# Antibody Fv substitutions against a bacterial N-acetyltransferase domain-containing protein

The target is a bacterial N-acetyltransferase domain-containing protein.

Target sequence: MSLEPPAIPGLRISTDSAEVDLDVVHGFLSRESYWCPDIPRAVVARAVANSLCFSALLDGRQVGFARVVTDRATFAYLADVFVLPEQRGRGISKAIVAAALAHPALRTVRRYMLATADAHGLYAQAGFTALARPERFMERYRPTAYLDPDL

Starting Fv, numbered sequentially along each chain: VH: EVQLVESGGGLVQPGGSLRLSCAASGFTLSNYIMHWVRQAPGKGLEWVAYIDSRYSLISYADSVKGRFTISADTSKNTAYLQMNSLRAEDTAVYYCARPPGPILFGLNPPNILDLYYWGQGTLVTVSS VL: DIQMTQSPSSLSASVGDRVTITCRASQSVLAFLAWYQQKPGKAPKLLIYSASSLQSGVPSRFSGSRSGTDFTLTISSLQPEDFATYYCQQTLDEHLTFGQGTKVEIK

The predicted pose of the binder on its target:
């Protein structure tokens, strides 16, 4: 992993869930992301409440996000990594990922995982590789899960 | 050698503000996690906040969230604690503290949250 | 947050006595526990890290041990300079927490 994130003036990475700007995060995930279009706001709020979230704050405004699903002991899944379009190209994604991997409470985690369609280069810099034994991983996928009218 | 010197304490009214400084010498502050820990008179130790300038990470105790801001100025090799909306229960000696050693970017050692180097403390009194 | 319950709150002992202080974590902290000594008017001093590892420069009469979520600081033969307050601290979680302290007084 390239473990040396860029210095970006005015950038702070917060893990306080109260500092998550849910309008920004939900807005991006539901309307801009390729992986969870139309995700309900209440589902995002519940996910934030049950994850270790990393908010990139630039001069107090949220400009990026990552969410780590983790037991803080053995496993971590890195989800929902994004930077707002107007802030891209400044190394903010690298800063977020570096912080998520270096968080002191995660120092016993043996396995970090993620899924990405188009950011393999970014995550390779952080030390991620393709699965060595992909046949050992299985999923149960429900593509219509967010279409439940009771959400 | 490694030295940490706190300053900026004093008497302040409830609802007021105060900025504490932790001047570091003998090491580059931005390579380490820096902590603030407080101790109310006659009471035990309470962790307040830390900053890890290596990764731009900041964490706060619930008792101070929204009121206190930790920061660092690498050009002055100094950490700061901006305290706003002060309350009587914030009355304490405030220490800054640092772990035993740096690590290279990568895996944190088991002792990364241990507090080996301490300053002498600065007293903050919040009273009418 | 992980709560650290320390006992006793105070004790009195004579020079040469074996002194034992205990600390219990509300959930597993593995071995991520530190012990500190604090003398009146001074900053705390790190004695033990990783539950049982003696910090450099600390006398060998100090030792730490762990059984599950229970941690013990032992002073094998109390000396006059050991009059102080002792704190445990879990160092696993980023919201660091300390025990309430144990004041050791010399009879």
């Amino acid at each position: 992993m390239s473990l040396e994130p860029p210095a970006i003036p005015g950038l702070r990475i917060s893990t306080d869930s109260a500092e998550v700007d849910l309008d920004v995060v939900h807005g991006f995930l539901s309307r801009e992301s390729y992986w969870c279009p139309d995700i309900p706001r209440a589902v995002v709020a519940r996910a934030v409440a049950n994850s270790l979230c990393f908010s990139a704050l630039l001069d107090g405004r949220q400009v990026g996000f990552a969410r780590v699903v983790t037991d803080r002991a053995t496993f971590a899944y890195l989800a929902d990594v994004f930077v707002l379009p107007e802030q891209r190209g400044r190394g903010i994604s690298k800063a977020i990922v570096a912080a998520a991997l270096a968080h002191p409470a995660l120092r016993t985690v043996r396995r970090y995982m993620l899924a990405t369609a188009d950011a393999h280069g970014l995550y390779a810099q952080a030390g991620f590789t393709a699965l060595a034994r992909p046949e050992r991983f299985m999923e149960r996928y429900r593509p219509t899960a967010y279409l439940d009218p009771d959400l | 050698e490694v030295q940490l010197v706190e300053s900026g304490g004093g008497l302040v009214q409830p609802g007021g503000s105060l900025r504490l400084s932790c001047a570091a010498s003998g090491f580059t502050l931005s390579n380490y996690i820096m902590h603030w820990v407080r101790q109310a008179p006659g009471k035990g130790l309470e962790w307040v906040a830390y900053i890890d300038s290596r990764y731009s990470l900041i964490s706060y105790a619930d008792s101070v969230k929204g009121r206190f801001t930790i920061s660092a100025d690498t050009s002055k090799n100094t950490a700061y604690l901006q305290m706003n909306s002060l309350r009587a229960e914030d009355t304490a000696v405030y220490y800054c503290a640092r772990p035993p050693g740096p690590i290279l970017f990568g895996l944190n050692p088991p002792n990364i949250l241990d507090l080996y180097y301490w300053g002498q403390g600065t007293l903050v009194t919040v009273s009418s | 947050d992980i709560q650290m319950t320390q006992s006793p709150s105070s004790l009195s002992a004579s020079v040469g006595d074996r002194v034992t202080i205990t600390c219990r974590a509300s959930q597993s902290v593995l071995a991520f526990l530190a012990w500190y000594q604090q003398k009146p008017g001074k900053a705390p001093k790190l004695l033990i890290y990783s539950a049982s590892s003696l910090q450099s420069g600390v006398p060998s009469r100090f030792s730490g041990s762990r059984s599950g979520t229970d941690f013990t600081l032992t002073i094998s033969s109390l000396q006059p300079e050991d009059f102080a307050t002792y704190y445990c601290q879990q160092t696993l979680d980023e919201h660091l927490t300390f025990g309430q302290g144990t004041k050791v007084e010399i009879k």

All structures and outcomes below are predictions from a structural model, plausible but untested by experiment.

## Trial 1: VH arginine 54 to lysine, VH leucine 57 to alanine, VL leucine 30 to valine

The combination is computed to be strongly unfavorable, and the starting Fv remains the working design. VH Leu57 rests against target Ile13, Phe54, Ala99 and His103, whereas the other two original residues only graze the target. The variant cannot be placed reliably. Alanine probably leaves that largely hydrophobic patch unfilled, although its effect is not isolated.

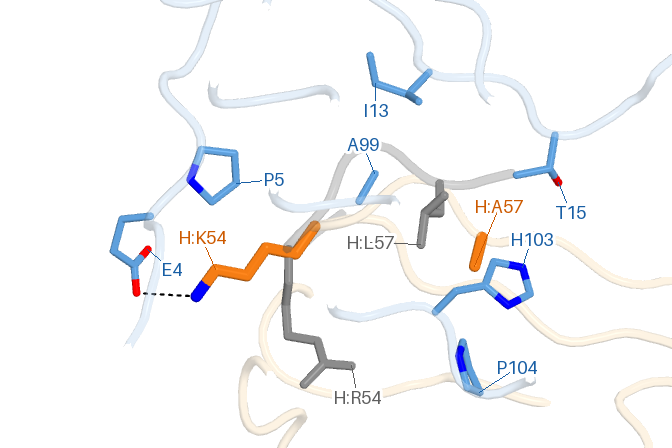
VH leucine 57 to alanine and arginine 54 to lysine, with old side chains gray, new ones orange and target residues, including Pro5, Ile13 and Ala99, blue. Dashes in these pictures mark polar contacts in a single prediction; the discussion ignores those that don't recur across predictions.

## Trial 2: VH serine 56 to alanine

This substitution is computed to be favorable and enters the working design. Both residues form the same backbone hydrogen bond with target Ile13, so the contacts do not explain the gain. A less polar side chain may suit the surroundings of target Leu11.

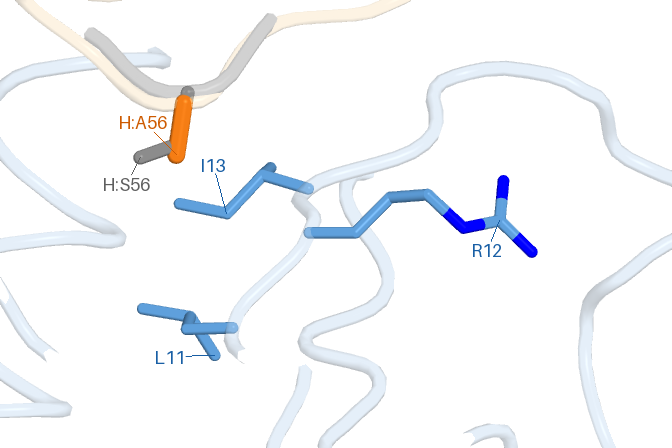
VH serine 56 to alanine, beside target Leu11, Arg12 and Ile13.

## Trial 3: VH proline 110 to aspartate

Aspartate is computed to be highly unfavorable. In the working design, VH Pro110 only brushes target Arg107, yet the variant has no dependable binding geometry. Proline's restraint on the loop may matter more than a possible charge pair with that arginine.

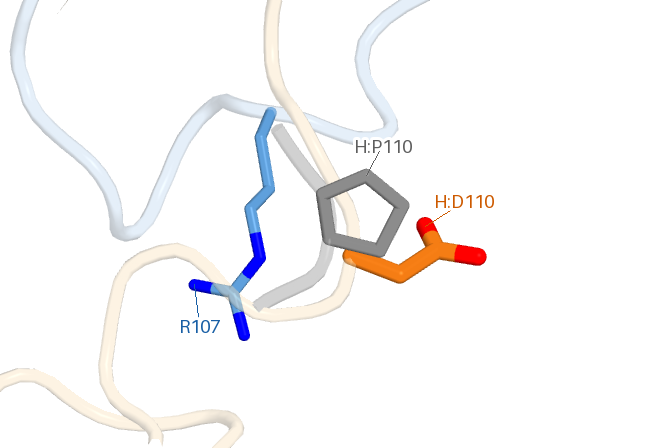
VH proline 110 to aspartate, near target Arg107.

## Trial 4: VH proline 109 to threonine

The change is computed to be unfavorable. A marginal contact with target Arg107 disappears, VH Phe105 leaves target Glu4 and Pro5, and VH Asn108 loses its hydrogen bond to the target Ala102 backbone. VH Ile112 does gain contact with target Pro104. These scattered effects suggest that the proline helps shape CDR-H3.

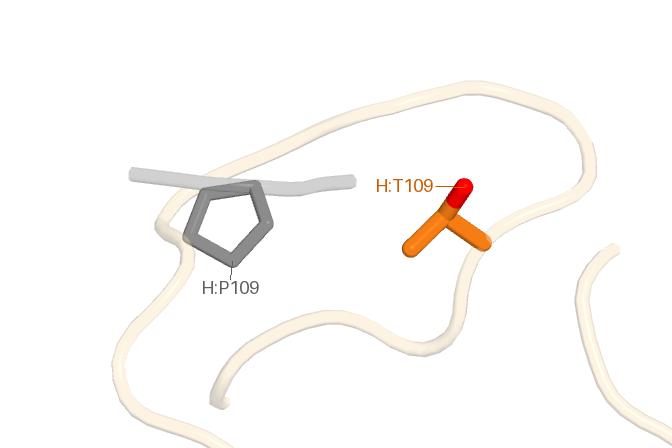
VH proline 109 to threonine, with the old binder overlaid on the new pose.

## Trial 5: VH leucine 113 to threonine

Threonine here is computed to be strongly unfavorable. VH Leu113 lies against target Pro104, and no reliable complex emerges after its replacement. The shorter, more polar side chain probably covers the nonpolar proline ring poorly.

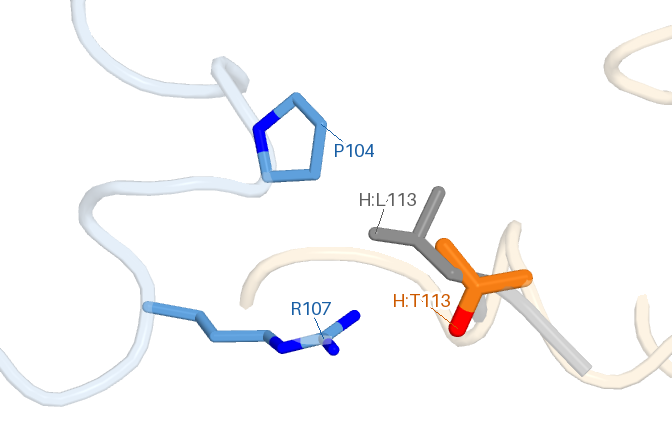
VH leucine 113 to threonine, with target Pro104 and Arg107.

## Trial 6: VH glycine 106 to glutamate, VH proline 110 to arginine

Together, these are computed to be very unfavorable. VH Glu106 hydrogen-bonds to the target Met1 backbone, and the VH Arg110 backbone bonds to target Arg107, replacing faint contacts. However, VH Ile58 loses its backbone bond with target Ile13, and VH Phe105 trades target Glu4 and Pro5 for Leu101. Replacing both glycine and proline may reshape the loop and disturb the wider interface.

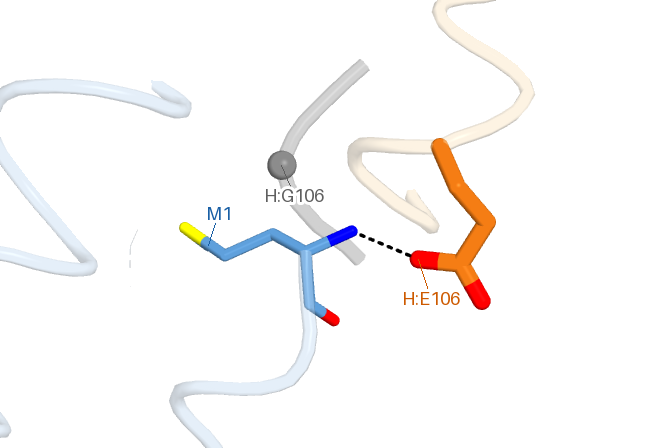
VH glycine 106 to glutamate near target Met1, with the old binder overlaid on the new pose.

## Trial 7: VH leucine 57 to tyrosine, VL glutamate 94 to leucine

The pair is computed to be strongly unfavorable, and its placement on the target is uncertain. Tyrosine may be too bulky for the site that VH Leu57 fills around target Ile13 and Ala99. Leucine, meanwhile, cannot reproduce the salt bridge from VL Glu94 to target Arg72. Either substitution could be responsible.

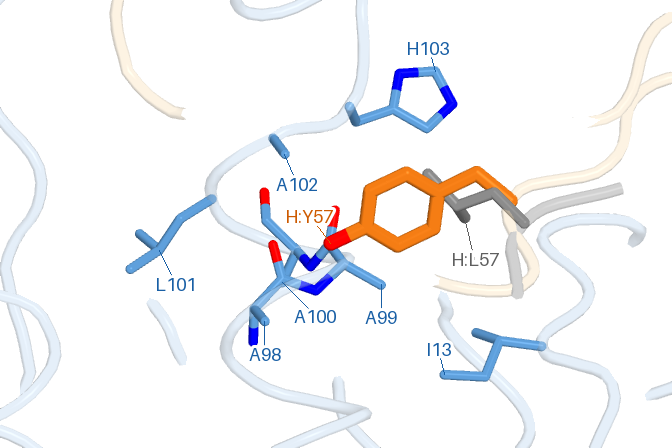
VH leucine 57 to tyrosine, overlaid on the earlier pose near target Ile13, Ala99 and His103.

## Trial 8: VH isoleucine 33, aspartate 52 and phenylalanine 105, each to leucine

This set is computed to be favorable, and all three leucines are carried forward. VH Leu33 now packs against target Pro104 and VH Leu52 grazes target Ala102, where neither predecessor makes a steady contact. VH Leu105 meets target Ala98, Leu101 and Ala102, whereas phenylalanine lies on Glu4 and Pro5.

Elsewhere, VH Arg54 gains a salt bridge with target Glu4, and VH Ile103 and Ile112 reach target Ala102 and Pro104, respectively. VH Asn108 loses its packing against target Arg107. Better nonpolar coverage of the target helix and adjoining loop plausibly explains the gain, but no single substitution can be credited.

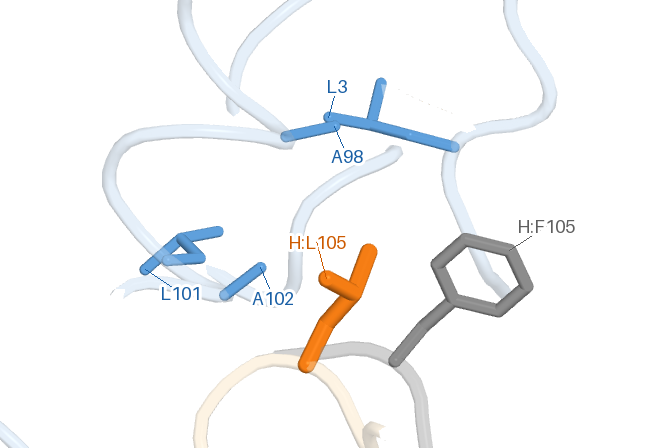
VH phenylalanine 105 to leucine near target Leu3, Ala98, Leu101 and Ala102, with the old binder overlaid on the new pose.

## Trial 9: VH isoleucine 58 to leucine

Although conservative, this substitution is computed to be unfavorable. Leucine still touches target Arg12 but loses the backbone bond with Ile13. VH Leu57 also leaves target Ala99, and VH Asn108 loses its bond to target Ala102. A beta-branched side chain may better support the extended backbone that pairs with the target strand.

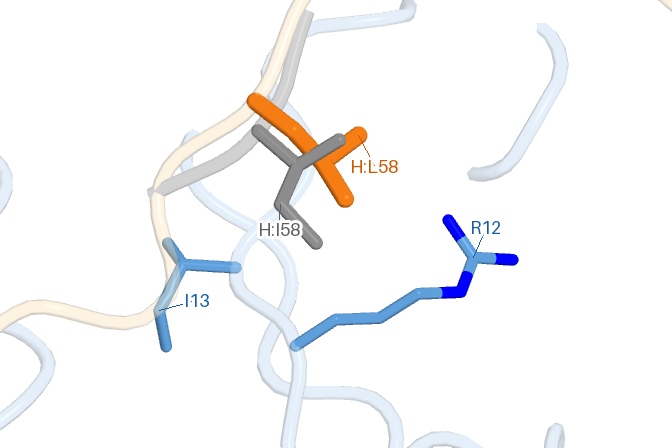
VH isoleucine 58 to leucine, beside target Arg12 and Ile13.

## Trial 10: VH alanine 56 to proline, VH isoleucine 58 to valine

The pair is computed to be favorable and joins the working design. Both backbone bonds to target Ile13 persist. VH Pro56 keeps alanine's contact with target Leu11 and adds Arg12, which position 58 releases. VH Tyr55 exchanges target Ala102 for Ala95, VH Leu57 exchanges target His103 for Ile13, and VH Leu105 gains target Leu3. Proline may stiffen CDR-H2 in a suitable shape, while valine preserves beta branching.

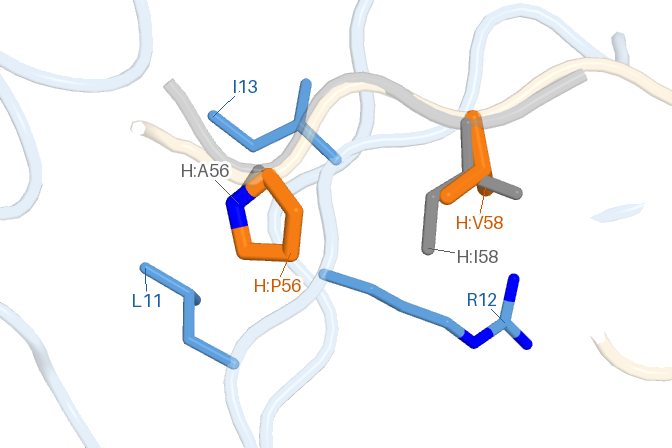
VH alanine 56 to proline and isoleucine 58 to valine, along target Leu11, Arg12 and Ile13.

## Trial 11: VH valine 58 to isoleucine, VH proline 109 to isoleucine, VL aspartate 93 to serine

These substitutions are computed to be highly unfavorable. VH Ile58 regains target Arg12, and VH position 109 still only skims target Arg107, but VL Ser93 loses aspartate's salt bridge to target Arg72. Hydrogen bonds from VH Gly106 and Asn108 to the target helix also disappear. The lost charge pair and a loosened CDR-H3 are both plausible causes.

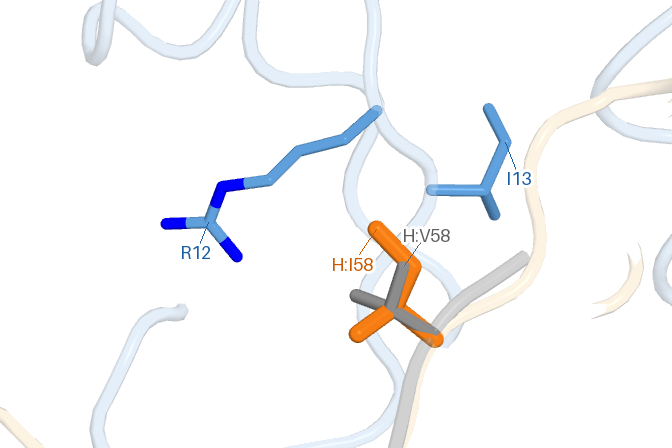
VH valine 58 to isoleucine, with target Arg12 and Ile13.

## Trial 12: VH leucine 57 to isoleucine, VH leucine 105 to phenylalanine

The result is computed to be strongly unfavorable, with no trustworthy pose. In the working design, VH Leu57 contacts target Ile13, Phe54 and Ala99, while VH Leu105 spans target Met1, Leu3, Ala98, Leu101 and Ala102. Both replacements are hydrophobic, which points to a problem of shape. Earlier working designs accommodate VH Phe105, making Ile57 the likelier, though unproven, cause.

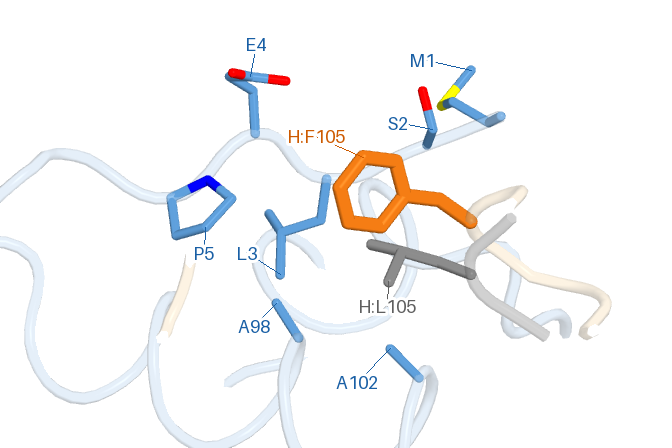
VH leucine 105 to phenylalanine, near target Met1 through Pro5, Ala98 and Ala102.

## Trial 13: VH isoleucine 103 to lysine, VH leucine 105 to asparagine

This polar pair is computed to be unfavorable. VH Lys103 loses contact with target Ala102, and VH Asn105 replaces broad packing with a backbone hydrogen bond to target Ser2. VH Gly106 also loses its bond to target Leu101. Gains elsewhere, including VH Tyr50 against target Pro104, apparently cannot offset the reduced coverage of the helix.

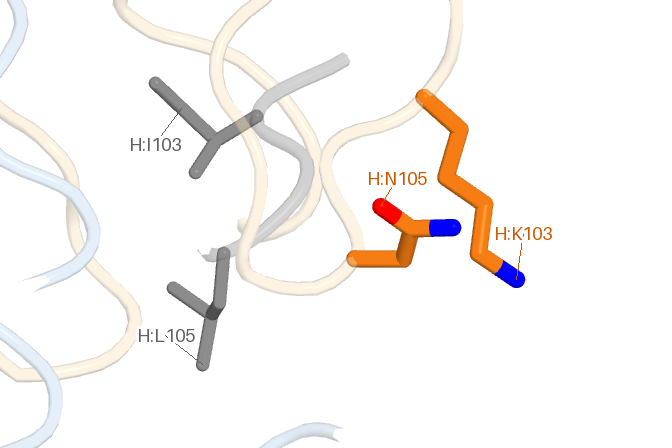
VH leucine 105 to asparagine and isoleucine 103 to lysine, with the old binder overlaid on the new pose.

## Trial 14: VH proline 56 to alanine, VL leucine 92 to tyrosine, VL aspartate 93 to serine

The three together are computed to be very unfavorable. VL Tyr92 preserves the backbone bond to target Arg107, but VH Ala56 gives up target Arg12 and VL Ser93 lacks the salt bridge to target Arg72. Among other shifts, VH Leu57 leaves target Phe54. Serine also appears in trial 11, suggesting that the acidic side chain matters, although neither trial isolates it.

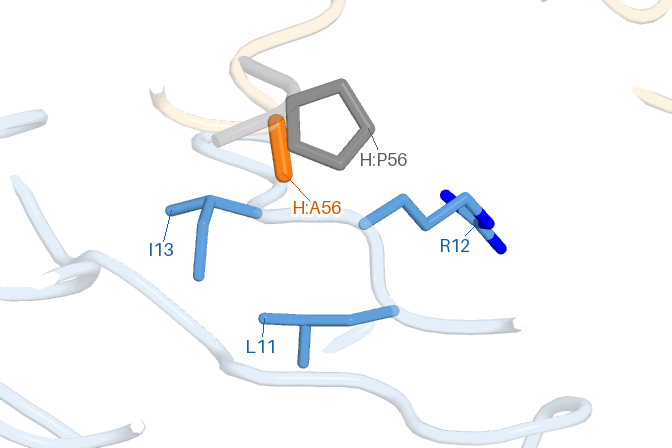
VH proline 56 to alanine, beside target Leu11, Arg12 and Ile13.

## Trial 15: VH leucine 52 to valine, VH proline 56 to leucine, VL phenylalanine 32 to glycine

This variant is computed to be unfavorable. VH Leu56 adds packing against target Ile13, but VH Leu57 loses it, and VH Val52 falls short of target Ala102. VL Gly32 lacks the ring that covers target Arg107 and Thr108. Losing that ring or proline's rigidity may outweigh the added contact.

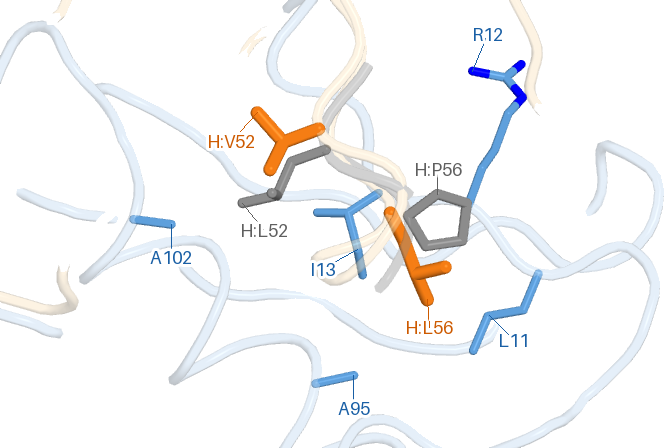
VH proline 56 to leucine and leucine 52 to valine, with target Leu11 through Ile13, Ala95 and Ala102.

## Trial 16: VH proline 56 to serine

Restoring serine is computed to be unfavorable. It keeps the backbone bond and touches target Leu11 and Ile13, but no longer Arg12. VH Tyr55 and Leu57 reverse their shifts from trial 10, and VL Glu94 loses its salt bridge with target Arg72. Proline therefore seems to help position the whole binder.

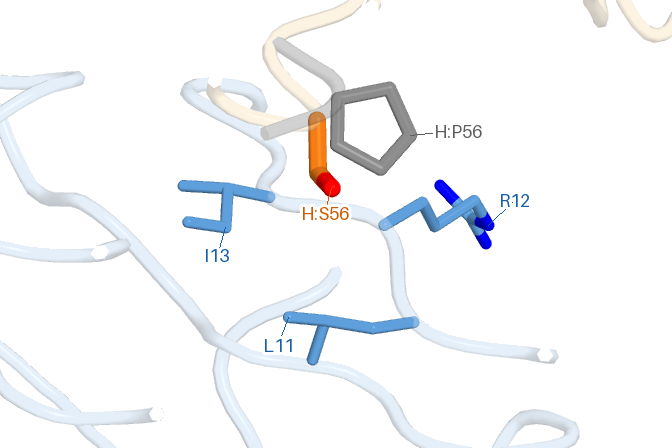
VH proline 56 to serine, with target Leu11, Arg12 and Ile13.

## The final design and what the predictions favor

The best design is that of trial 10, computed to be far more favorable than the start. It carries VH isoleucine 33, aspartate 52 and phenylalanine 105 to leucine, VH serine 56 to proline and VH isoleucine 58 to valine.

Final sequence: VH: EVQLVESGGGLVQPGGSLRLSCAASGFTLSNYLMHWVRQAPGKGLEWVAYILSRYPLVSYADSVKGRFTISADTSKNTAYLQMNSLRAEDTAVYYCARPPGPILLGLNPPNILDLYYWGQGTLVTVSS VL: DIQMTQSPSSLSASVGDRVTITCRASQSVLAFLAWYQQKPGKAPKLLIYSASSLQSGVPSRFSGSRSGTDFTLTISSLQPEDFATYYCQQTLDEHLTFGQGTKVEIK

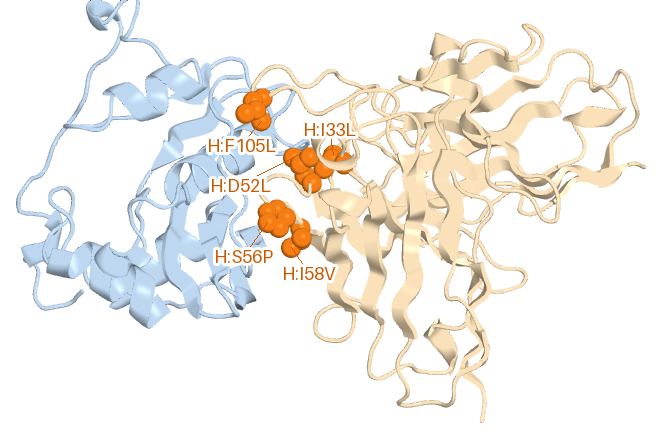
The final complex, with the target pale blue, the binder pale orange and side chains that differ from the start as orange spheres.

Along the target strand, the predictions favor backbone pairing with Ile13, supported by proline at VH 56 and a beta-branched residue at VH 58. Between them, VH Leu57 fills the hydrophobic patch, and every variant that replaces it, always alongside other substitutions, fares much worse.

Over the target helix and Pro104, they favor aromatic VH Tyr55 and aliphatic side chains at VH 33, 103, 105 and 113, with VH Pro109 and Pro110 retained. On the VL side, the preferred designs keep Asp93 and Glu94 opposite target Arg72, and Phe32 against target Arg107 and Thr108.

The predictions argue against polar residues at the hydrophobic contacts, loss of the acidic pair, and added contacts that come at the expense of loop shape or strand pairing.